The binder covers a patch of its target, a DUF4326 domain-containing protein from a marine sediment metagenome, made of a short helical stretch and neighbouring loops. The surface mixes exposed aromatic and aliphatic side chains with charged ones, and the 88-residue minibinder lays its second and third helices across it.

Target sequence: MRTRVTNIRYTFIDTRLIGTIRIDRTTIFGNPFKIKKGCTRKQSIEKFKSYFYNRIKTDKVFRQRIKALGGHVLGCWCKPLLCHGDIIVEYLDSENEKKKTYNRIG

Starting binder sequence: SIEEFFRRVLERVREDFRRIRDPDEFLDAVIARFMRFQLDIYRRYLGEDDEENEMTEEEIERELNRYFDRYNREARRLLQRMRRERAQ

This is the structural model for those sequences.
């Protein structure tokens, strides 16, 4: 099952979304870079991307918790607009590609 | 207006209810239509070079939550009818 992002609001109507893991600012997966005057959605996500990859590199617990999100539906309040969850999915997809490459050697 | 758009979205959901037999397909349609409504609202009120900004992003989200409450009630009512009437 592929990792994807949905809006948390749809968990209130669609029982197939039971088990959605929140990635909003109430969790360690949240984007600390608020959208406001002087910080657009694109800028916030760009800041998150730099922050995220640095933390993946330097914080083993965070890396393990992010990897555990693989295969789950992730919930944010931003979808269908771009959100930091897209960065998380991008990372997890790239990790799956690395696994496929290693598994095909032989 | 937003209200006129929303009423059209509800009408299309009622058309979906009449057309779609499978509850999972109906749920997919229900979610897709509200997502499109969300996008349409964002495009109108969060445009970069449009007219003066009438609403902040926070105000838009509050309106969308109010509309979603109404939408959810109708969609759940229709879904329950679909499951009951088409399970027999």
């Amino acid at each position: 099952m592929r990792t994807r992002v949905t809006n948390i609001r749809y968990t209130f109507i669609d029982t197939r979304l039971i088990g959605t893991i929140r990635i909003d600012r109430t969790t360690i997966f949240g984007n600390p870079f608020k959208i406001k005057k002087g910080c657009t959605r694109k800028q916030s996500i760009e800041k998150f991307k730099s922050y995220f990859y640095n933390r993946i590199k330097t914080d083993k617990v965070f890396r393990q918790r992010i990897k555990a999100l693989g295969g789950h539906v992730l919930g944010c309040w931003c979808k269908p607009l771009l959100c930091h969850g897209d960065i998380i999915v991008e990372y997890l997809d790239s990790e799956n590609e690395k696994k496929k490459t290693y598994n095909r050697i032989g | 207006s937003i209200e006129e758009f929303f009423r059209r979205v509800l009408e299309r959901v009622r058309e979906d209810f009449r057309r779609i037999r499978d509850p999972d397909e109906f749920l997919d349609a229900v979610i897709a239509r509200f997502m499109r409504f969300q996008l349409d609202i964002y495009r109108r009120y969060l445009g970069e070079d449009d007219e003066e900004n009438e609403m902040t992003e926070e105000e838009i989200e509050r309106e969308l939550n109010r509309y979603f409450d109404r939408y959810n009630r109708e969609a759940r009512r229709l879904l329950q009818r679909m499951r009951r009437e088409r399970a027999q």

All structures and binding outcomes here are computer predictions, not measurements. Every substitution is in the binder, and each variant is compared with the baseline, meaning the best design so far.

## Variant 1: Phe68 to Tyr

Phe68 to Tyr appears detrimental to predicted binding. From helix 3, Phe68 packs against the target's Arg9, Tyr10 and Ile13. Tyrosine adds a hydrogen bond to the Arg9 backbone but leaves Ile13, which the binder's Arg76 now touches. The binder's Phe34 also loses its packing, and the Met35 backbone loses its hydrogen bond to the target's Tyr10. Accommodating the hydroxyl probably disturbs more than it adds, so the starting design remains the baseline.

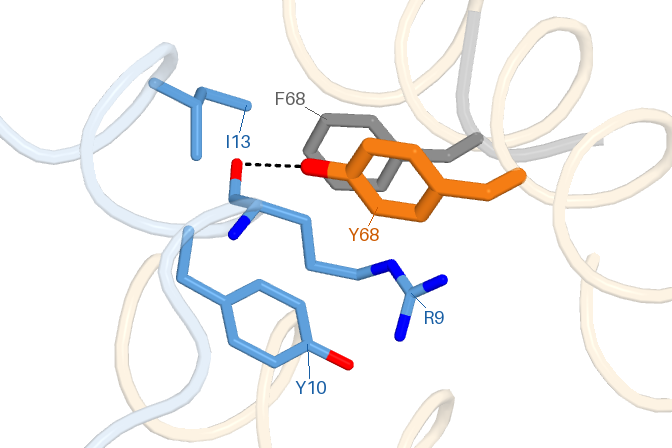
Phe68 to Tyr beside Arg9, Tyr10 and Ile13, with the old side chain gray, the new one orange and target residues blue. Here and below, any dashes link polar atoms that lie close in one sampled model; a bond that most other predictions lack is treated as absent in the text.

## Variant 2: Gln38 to His

With Gln38 to His, the modelled association with the target seems to improve. Gln38, on helix 2, hydrogen-bonds to the target's Tyr10 and Lys79 backbone and packs on Pro80. Histidine keeps only the packing. A flat ring may suit the proline surface, but the contacts do not really explain the gain. His38 is carried forward in the new baseline.

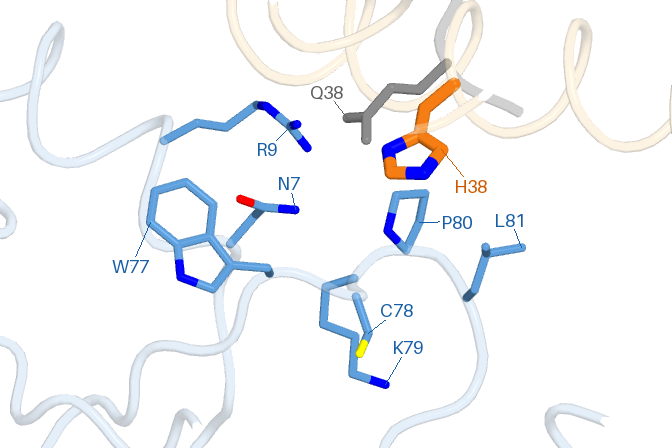
Gln38 to His among target residues including Arg9, Trp77, Lys79 and Pro80.

## Variant 3: Val30 to Met

One would expect the Val30 to Met variant to bind about as tightly as the baseline. Val30 only grazes the target's Ile13, and methionine finds no lasting contact, while the binder's Leu27 slips off the target's Arg16. This helix 2 position looks peripheral, and valine stays.

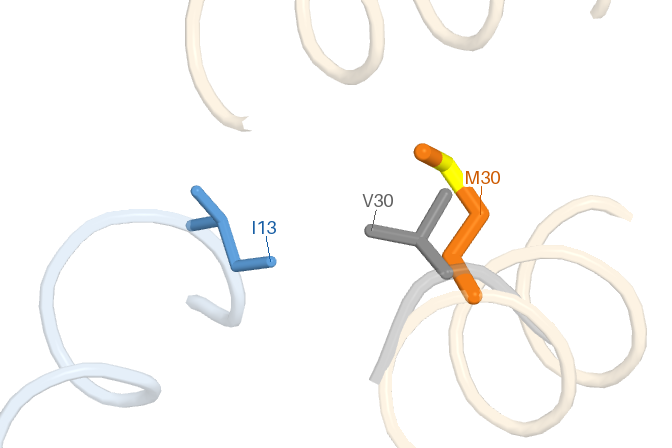
Val30 to Met near the target's Ile13.

## Variant 4: His38 to Gln, Glu61 to Arg

Together, His38 to Gln and Glu61 to Arg spare predicted affinity. Gln38 recovers its hydrogen bond to the target's Tyr10. On helix 3, Glu61 only brushes the target's Arg9 and Trp77 in the baseline, and arginine has no stable partner. Packing shifts elsewhere: the binder's Val30 and Ile31 gain the target's Ile13, while Phe34 loses Arg9 and Tyr10. The effects may offset each other, and neither substitution is kept.

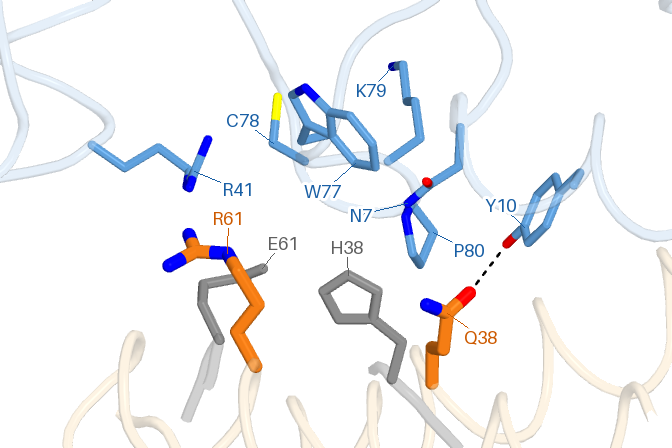
His38 to Gln and Glu61 to Arg, with target residues including Tyr10, Arg41, Trp77 and Pro80.

## Variant 5: Ile31 to Phe, Glu57 to Tyr

With Ile31 to Phe and Glu57 to Tyr, computed affinity is far lower than the baseline's. Ile31, on helix 2, packs on the target's Tyr10 and Asp14, whereas phenylalanine holds only Tyr10. Tyrosine at 57, on helix 3, gives up a salt bridge to the target's Arg41 for glancing contacts. The binder's Phe68 also shifts from the target's Tyr10 to Phe12. Poor fit, the lost charge pair or both could be responsible, and the pair is dropped.

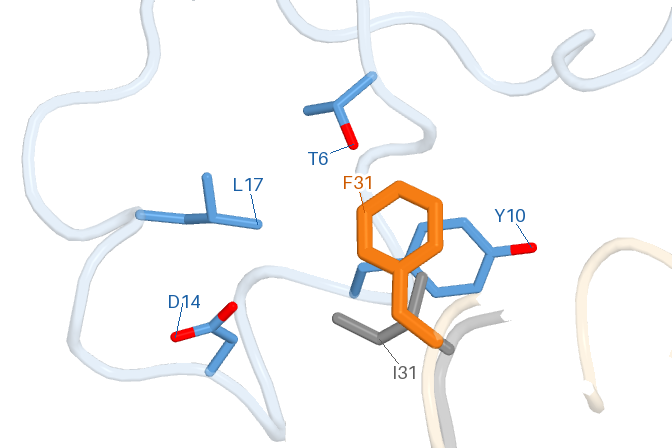
Ile31 to Phe beside the target's Thr6, Tyr10, Asp14 and Leu17.

## Variant 6: Asp28 to Gly

If we introduce Asp28 to Gly, the prediction is much looser binding. Asp28 forms a salt bridge with the target's Arg16, which glycine cannot replace, and the binder's Leu27 loses its packing on that arginine too. The charge pair probably anchors this end of the interface, though glycine may also loosen helix 2. Aspartate stays.

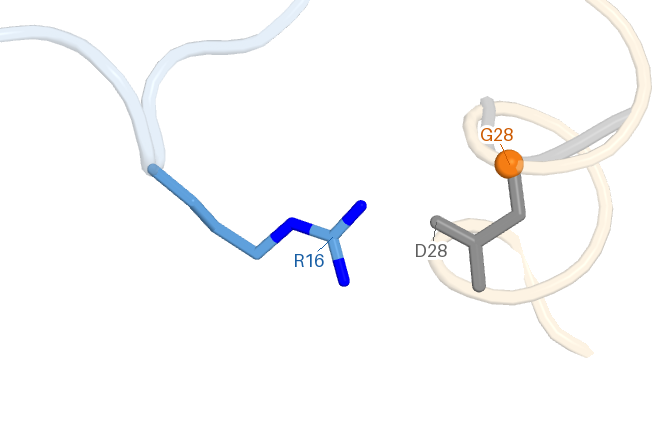
Asp28 to Gly opposite the target's Arg16.

## Variant 7: Met35 to Phe

Met35 to Phe appears strongly detrimental to modelled binding. In the baseline, this helix 2 methionine packs on the target's Tyr10 and Pro80, and its backbone hydrogen-bonds to Tyr10. Phenylalanine keeps that bond and Pro80 but trades the Tyr10 packing for Lys79. The rigid ring is probably too bulky for this space, and it is not retained.

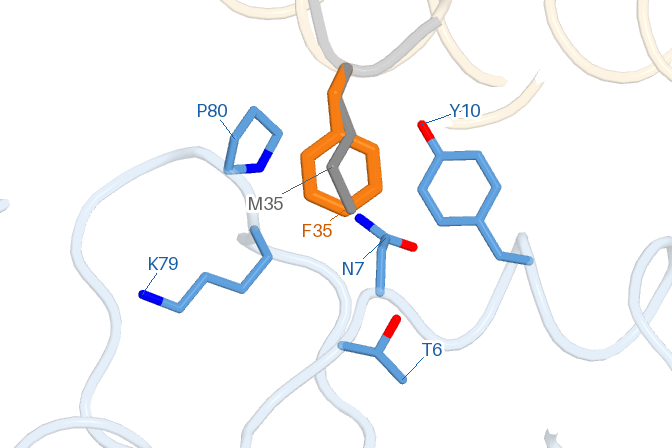
Met35 to Phe among target residues including Tyr10, Lys79 and Pro80.

## Variant 8: Phe34 to Asp, Leu39 to Val

With Phe34 to Asp and Leu39 to Val, both on helix 2, the predicted association deteriorates. Phe34 covers the target's Arg9 and Tyr10; aspartate hydrogen-bonds to Tyr10 and packs there but leaves Arg9. Valine, like leucine, touches the target's Pro80. Farther along, the binder's Leu27 loses Ile13 and Arg16. Losing the aromatic cover is a plausible cause, though it is not isolated here. The baseline stands.

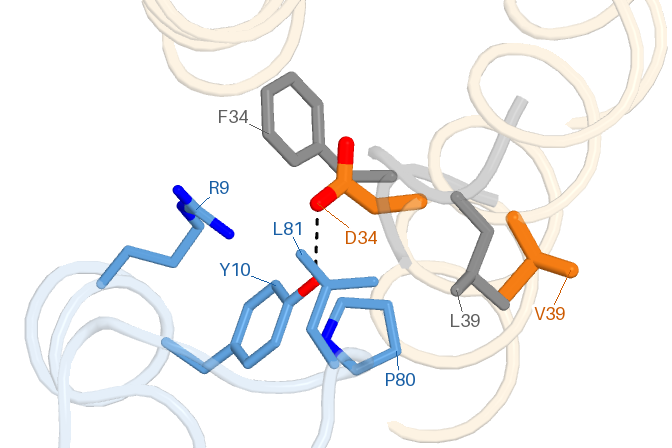
Phe34 to Asp and Leu39 to Val, with the target's Arg9, Tyr10, Pro80 and Leu81.

## Variant 9: Tyr42 to Gly

One would expect the Tyr42 to Gly variant to bind more weakly than the baseline. Tyr42, on helix 2, rests on the target's Leu81, which glycine hardly reaches. The binder's His38 gains a hydrogen bond to the target's Lys79 backbone, but that apparently cannot make up for lost nonpolar contact and a more flexible helix. Tyrosine stays.

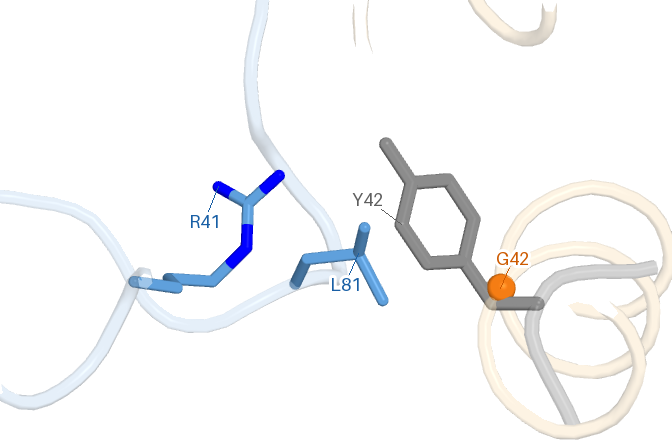
Tyr42 to Gly near the target's Arg41 and Leu81.

## Variant 10: Met35 to Ala, Leu39 to Asn

The combination of Met35 to Ala and Leu39 to Asn leaves computed affinity about where it was. Alanine loses the packing on the target's Tyr10 but keeps the backbone hydrogen bond, and both new residues still touch Pro80. Neither position seems to need a large hydrophobic side chain, which suggests that phenylalanine's problem at 35 is bulk more than lost Tyr10 packing. The baseline is unchanged.

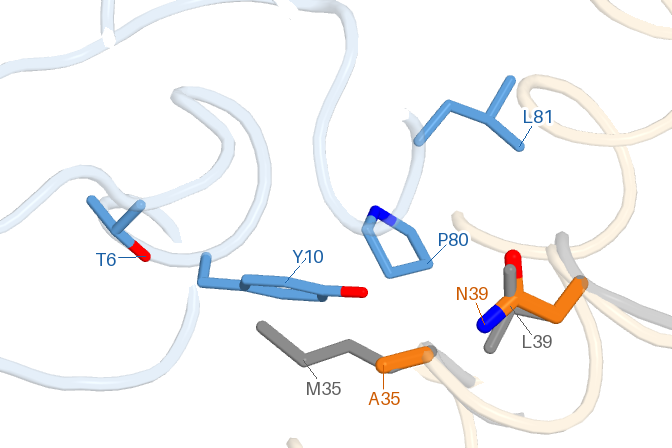
Met35 to Ala and Leu39 to Asn, with the target's Thr6, Tyr10, Pro80 and Leu81.

## Variant 11: Tyr42 to Ile, Phe68 to Tyr

Seemingly, Tyr42 to Ile with Phe68 to Tyr gives far lower predicted affinity than the baseline. Isoleucine still packs on the target's Leu81. Tyr68 again bonds to the target's Arg9 backbone and leaves Ile13, and the binder's Met35 again loses its hydrogen bond to Tyr10. The echo of variant 1 implicates Tyr68, although isoleucine may add to the larger drop. Neither is kept.

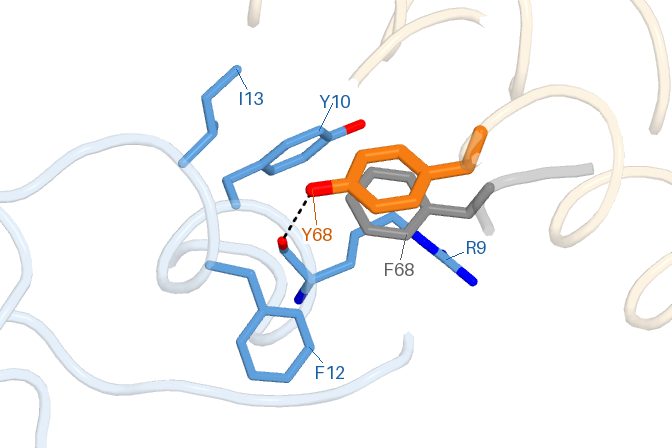
Phe68 to Tyr with the target's Arg9, Tyr10, Phe12 and Ile13.

## Variant 12: Leu27 to Arg

Introduce Leu27 to Arg, and we see looser binding in the model. Leu27, on helix 2, spans the target's Ile13, Asp14 and Arg16. Arginine forms a salt bridge with Asp14, but loses the other packing and brings positive charge close to Arg16, which the binder's Asp24 stops packing against. Repulsion and lost nonpolar contact probably outweigh the new charge pair, so leucine stays.

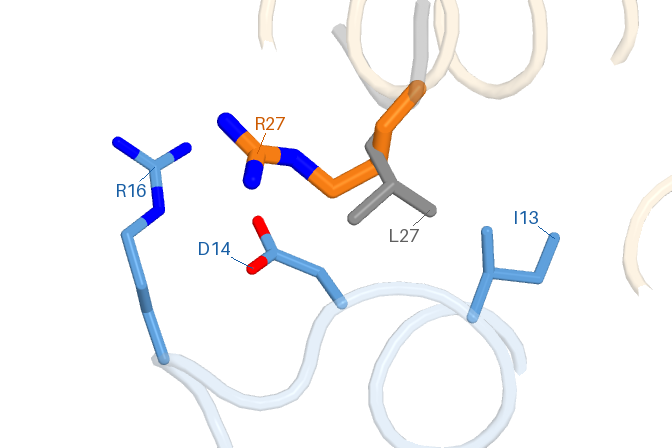
Leu27 to Arg beside the target's Ile13, Asp14 and Arg16.

## Variant 13: Leu39 to Ile

Leu39 to Ile appears inconsequential for predicted binding. Both side chains pack on the target's Pro80, and the other contacts hold. As in variant 10, this position looks permissive. The baseline keeps leucine.

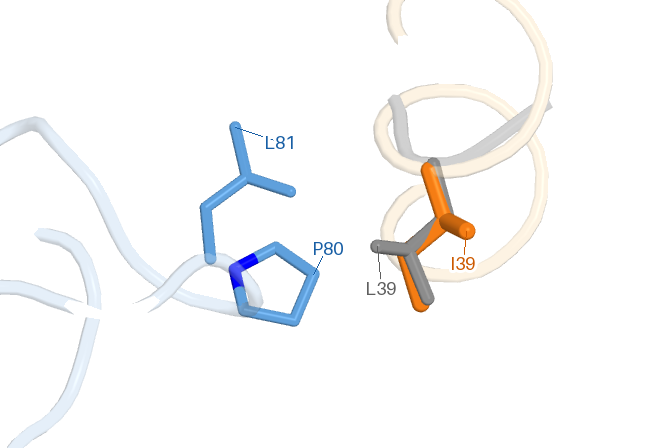
Leu39 to Ile next to the target's Pro80 and Leu81.

## Variant 14: Leu27 to Phe, Asp28 to Asn

With Leu27 to Phe and Asp28 to Asn, the computed association seems to weaken. Phenylalanine keeps leucine's contacts and also reaches the target's Leu17. Asparagine, similar in size to aspartate but neutral, loses the Arg16 salt bridge and makes no persistent contact. Together with variant 6, this suggests that the charge matters, although phenylalanine's own effect is unknown. The pair is dropped.

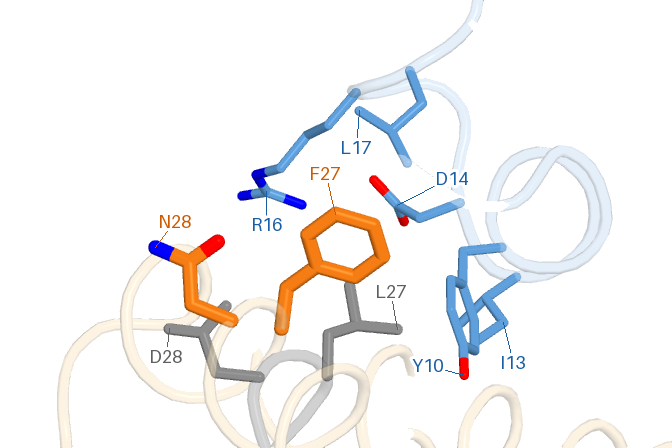
Leu27 to Phe and Asp28 to Asn, with target residues including Ile13, Asp14, Arg16 and Leu17.

## Variant 15: Phe68 to Asp

One would expect the Phe68 to Asp variant to bind much more weakly than the baseline. Aspartate forms a salt bridge with the target's Arg9 but abandons Tyr10 and Ile13. As with tyrosine here, the binder's Met35 loses its hydrogen bond to Tyr10. A wholly nonpolar ring seems to support this part of the interface better than either polar replacement, and Phe68 stays.

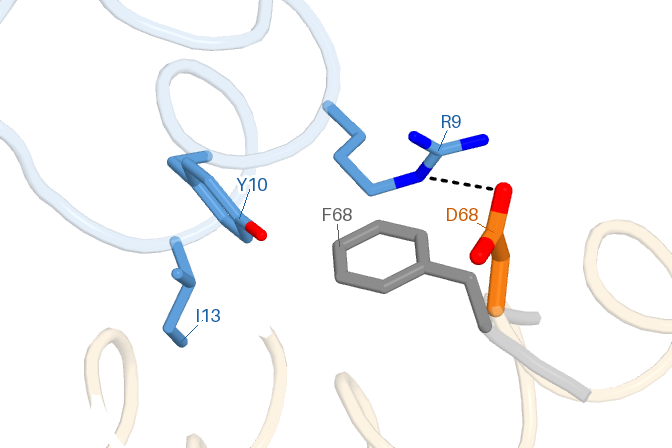
Phe68 to Asp facing the target's Arg9, Tyr10 and Ile13.

## Variant 16: Glu61 to Leu

The Glu61 to Leu substitution spares modelled affinity. Leucine turns a marginal contact with the target's Trp77 into real packing, and the binder's His38 gains hydrogen bonds to the target's Arg9 and Lys79 backbone. These additions bring no clear benefit, so contacts alone are an unreliable guide. Leucine is not carried forward.

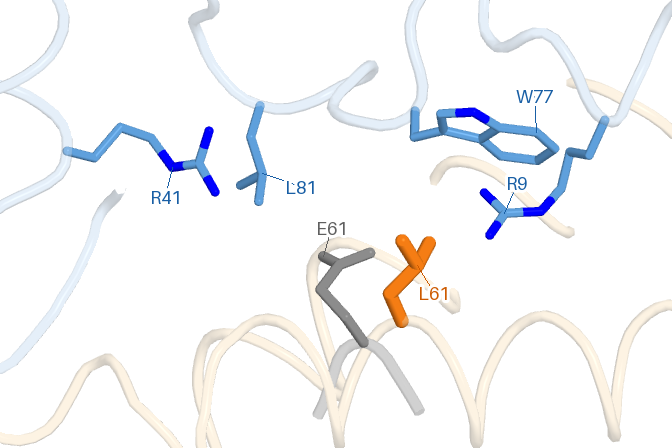
Glu61 to Leu near the target's Arg9, Arg41, Trp77 and Leu81.

## Variant 17: Leu27 to Arg, Glu61 to Arg

With Leu27 to Arg and Glu61 to Arg, predicted affinity falls far below the baseline's. The model cannot place this binder reliably, so there are no new contacts to interpret. Arg27 is already unfavorable alone, and Arg61 adds positive charge near the target's Arg9. Accumulated repulsion is plausible, although Arg61 is tolerated in the setting of variant 4. The baseline stands.

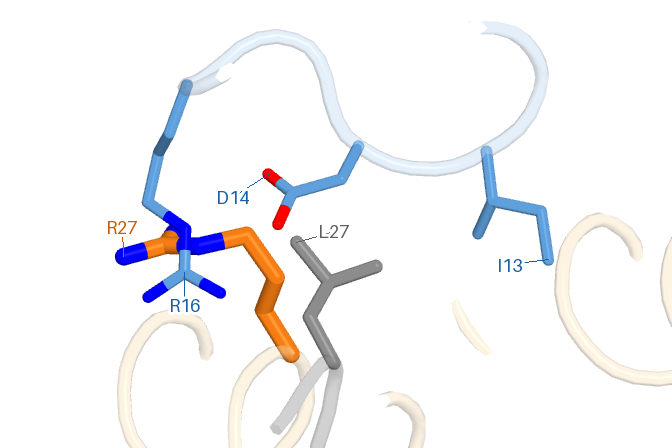
Leu27 to Arg, overlaid on the earlier design's pose, with the target's Ile13, Asp14 and Arg16.

## Variant 18: Met35 to Asp, Glu61 to Gln

If we introduce Met35 to Asp and Glu61 to Gln, the prediction is tighter binding. Asp35 keeps methionine's packing and backbone hydrogen bond, and adds a side-chain hydrogen bond to the target's Tyr10. Gln61 only skims the target's Trp77. The binder's His38 now bonds to Arg9 and the Lys79 backbone, and Leu39 reaches Leu81, while Asn65 loses its bond to Arg9 and Phe68 leaves Ile13.

A compact acceptor for the Tyr10 hydroxyl is an attractive explanation, especially as the His38 bonds also appear in variant 16 without benefit. Still, neither substitution is tested alone. Both are carried forward.

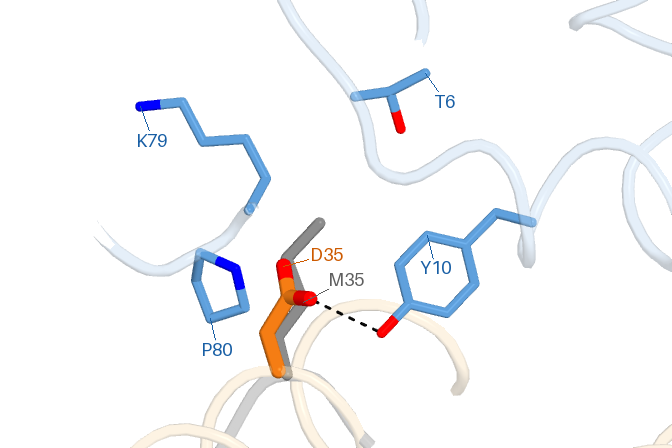
Met35 to Asp among the target's Thr6, Tyr10, Lys79 and Pro80.

## What this target wants

The best design combines Met35 to Asp, Gln38 to His and Glu61 to Gln. It is predicted to bind far better than the start, with a confidently modelled interface.

Final binder sequence: SIEEFFRRVLERVREDFRRIRDPDEFLDAVIARFDRFHLDIYRRYLGEDDEENEMTEEEIQRELNRYFDRYNREARRLLQRMRRERAQ

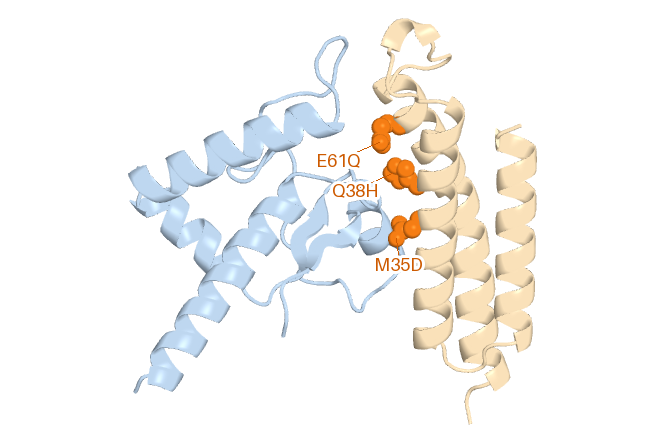
The whole final complex, with the target pale blue, the binder pale orange and side chains that differ from the start as orange spheres.

The predictions favor nonpolar cover around the target's Arg9 and Tyr10, supplied by the binder's Phe68 and probably Phe34 and Ile31. Beside them, position 35 does best as a compact aspartate that hydrogen-bonds to Tyr10, seen together with Gln61. Along the target's Pro80 and Leu81, they favor histidine at 38 and a substantial side chain such as tyrosine at 42.

Toward the edges, they favor leucine at 27 against the target's Ile13 and Asp14, and acidic residues facing its arginines: Asp28 for Arg16 and, less certainly, Glu57 for Arg41. Binder positions 30, 39 and 61 look more forgiving.

They disfavor a bulky ring at 35, polar groups at 68, positive charge at 27, and glycine at 28 or 42. On this surface, a new hydrogen bond or salt bridge is not predicted to pay when it displaces good packing.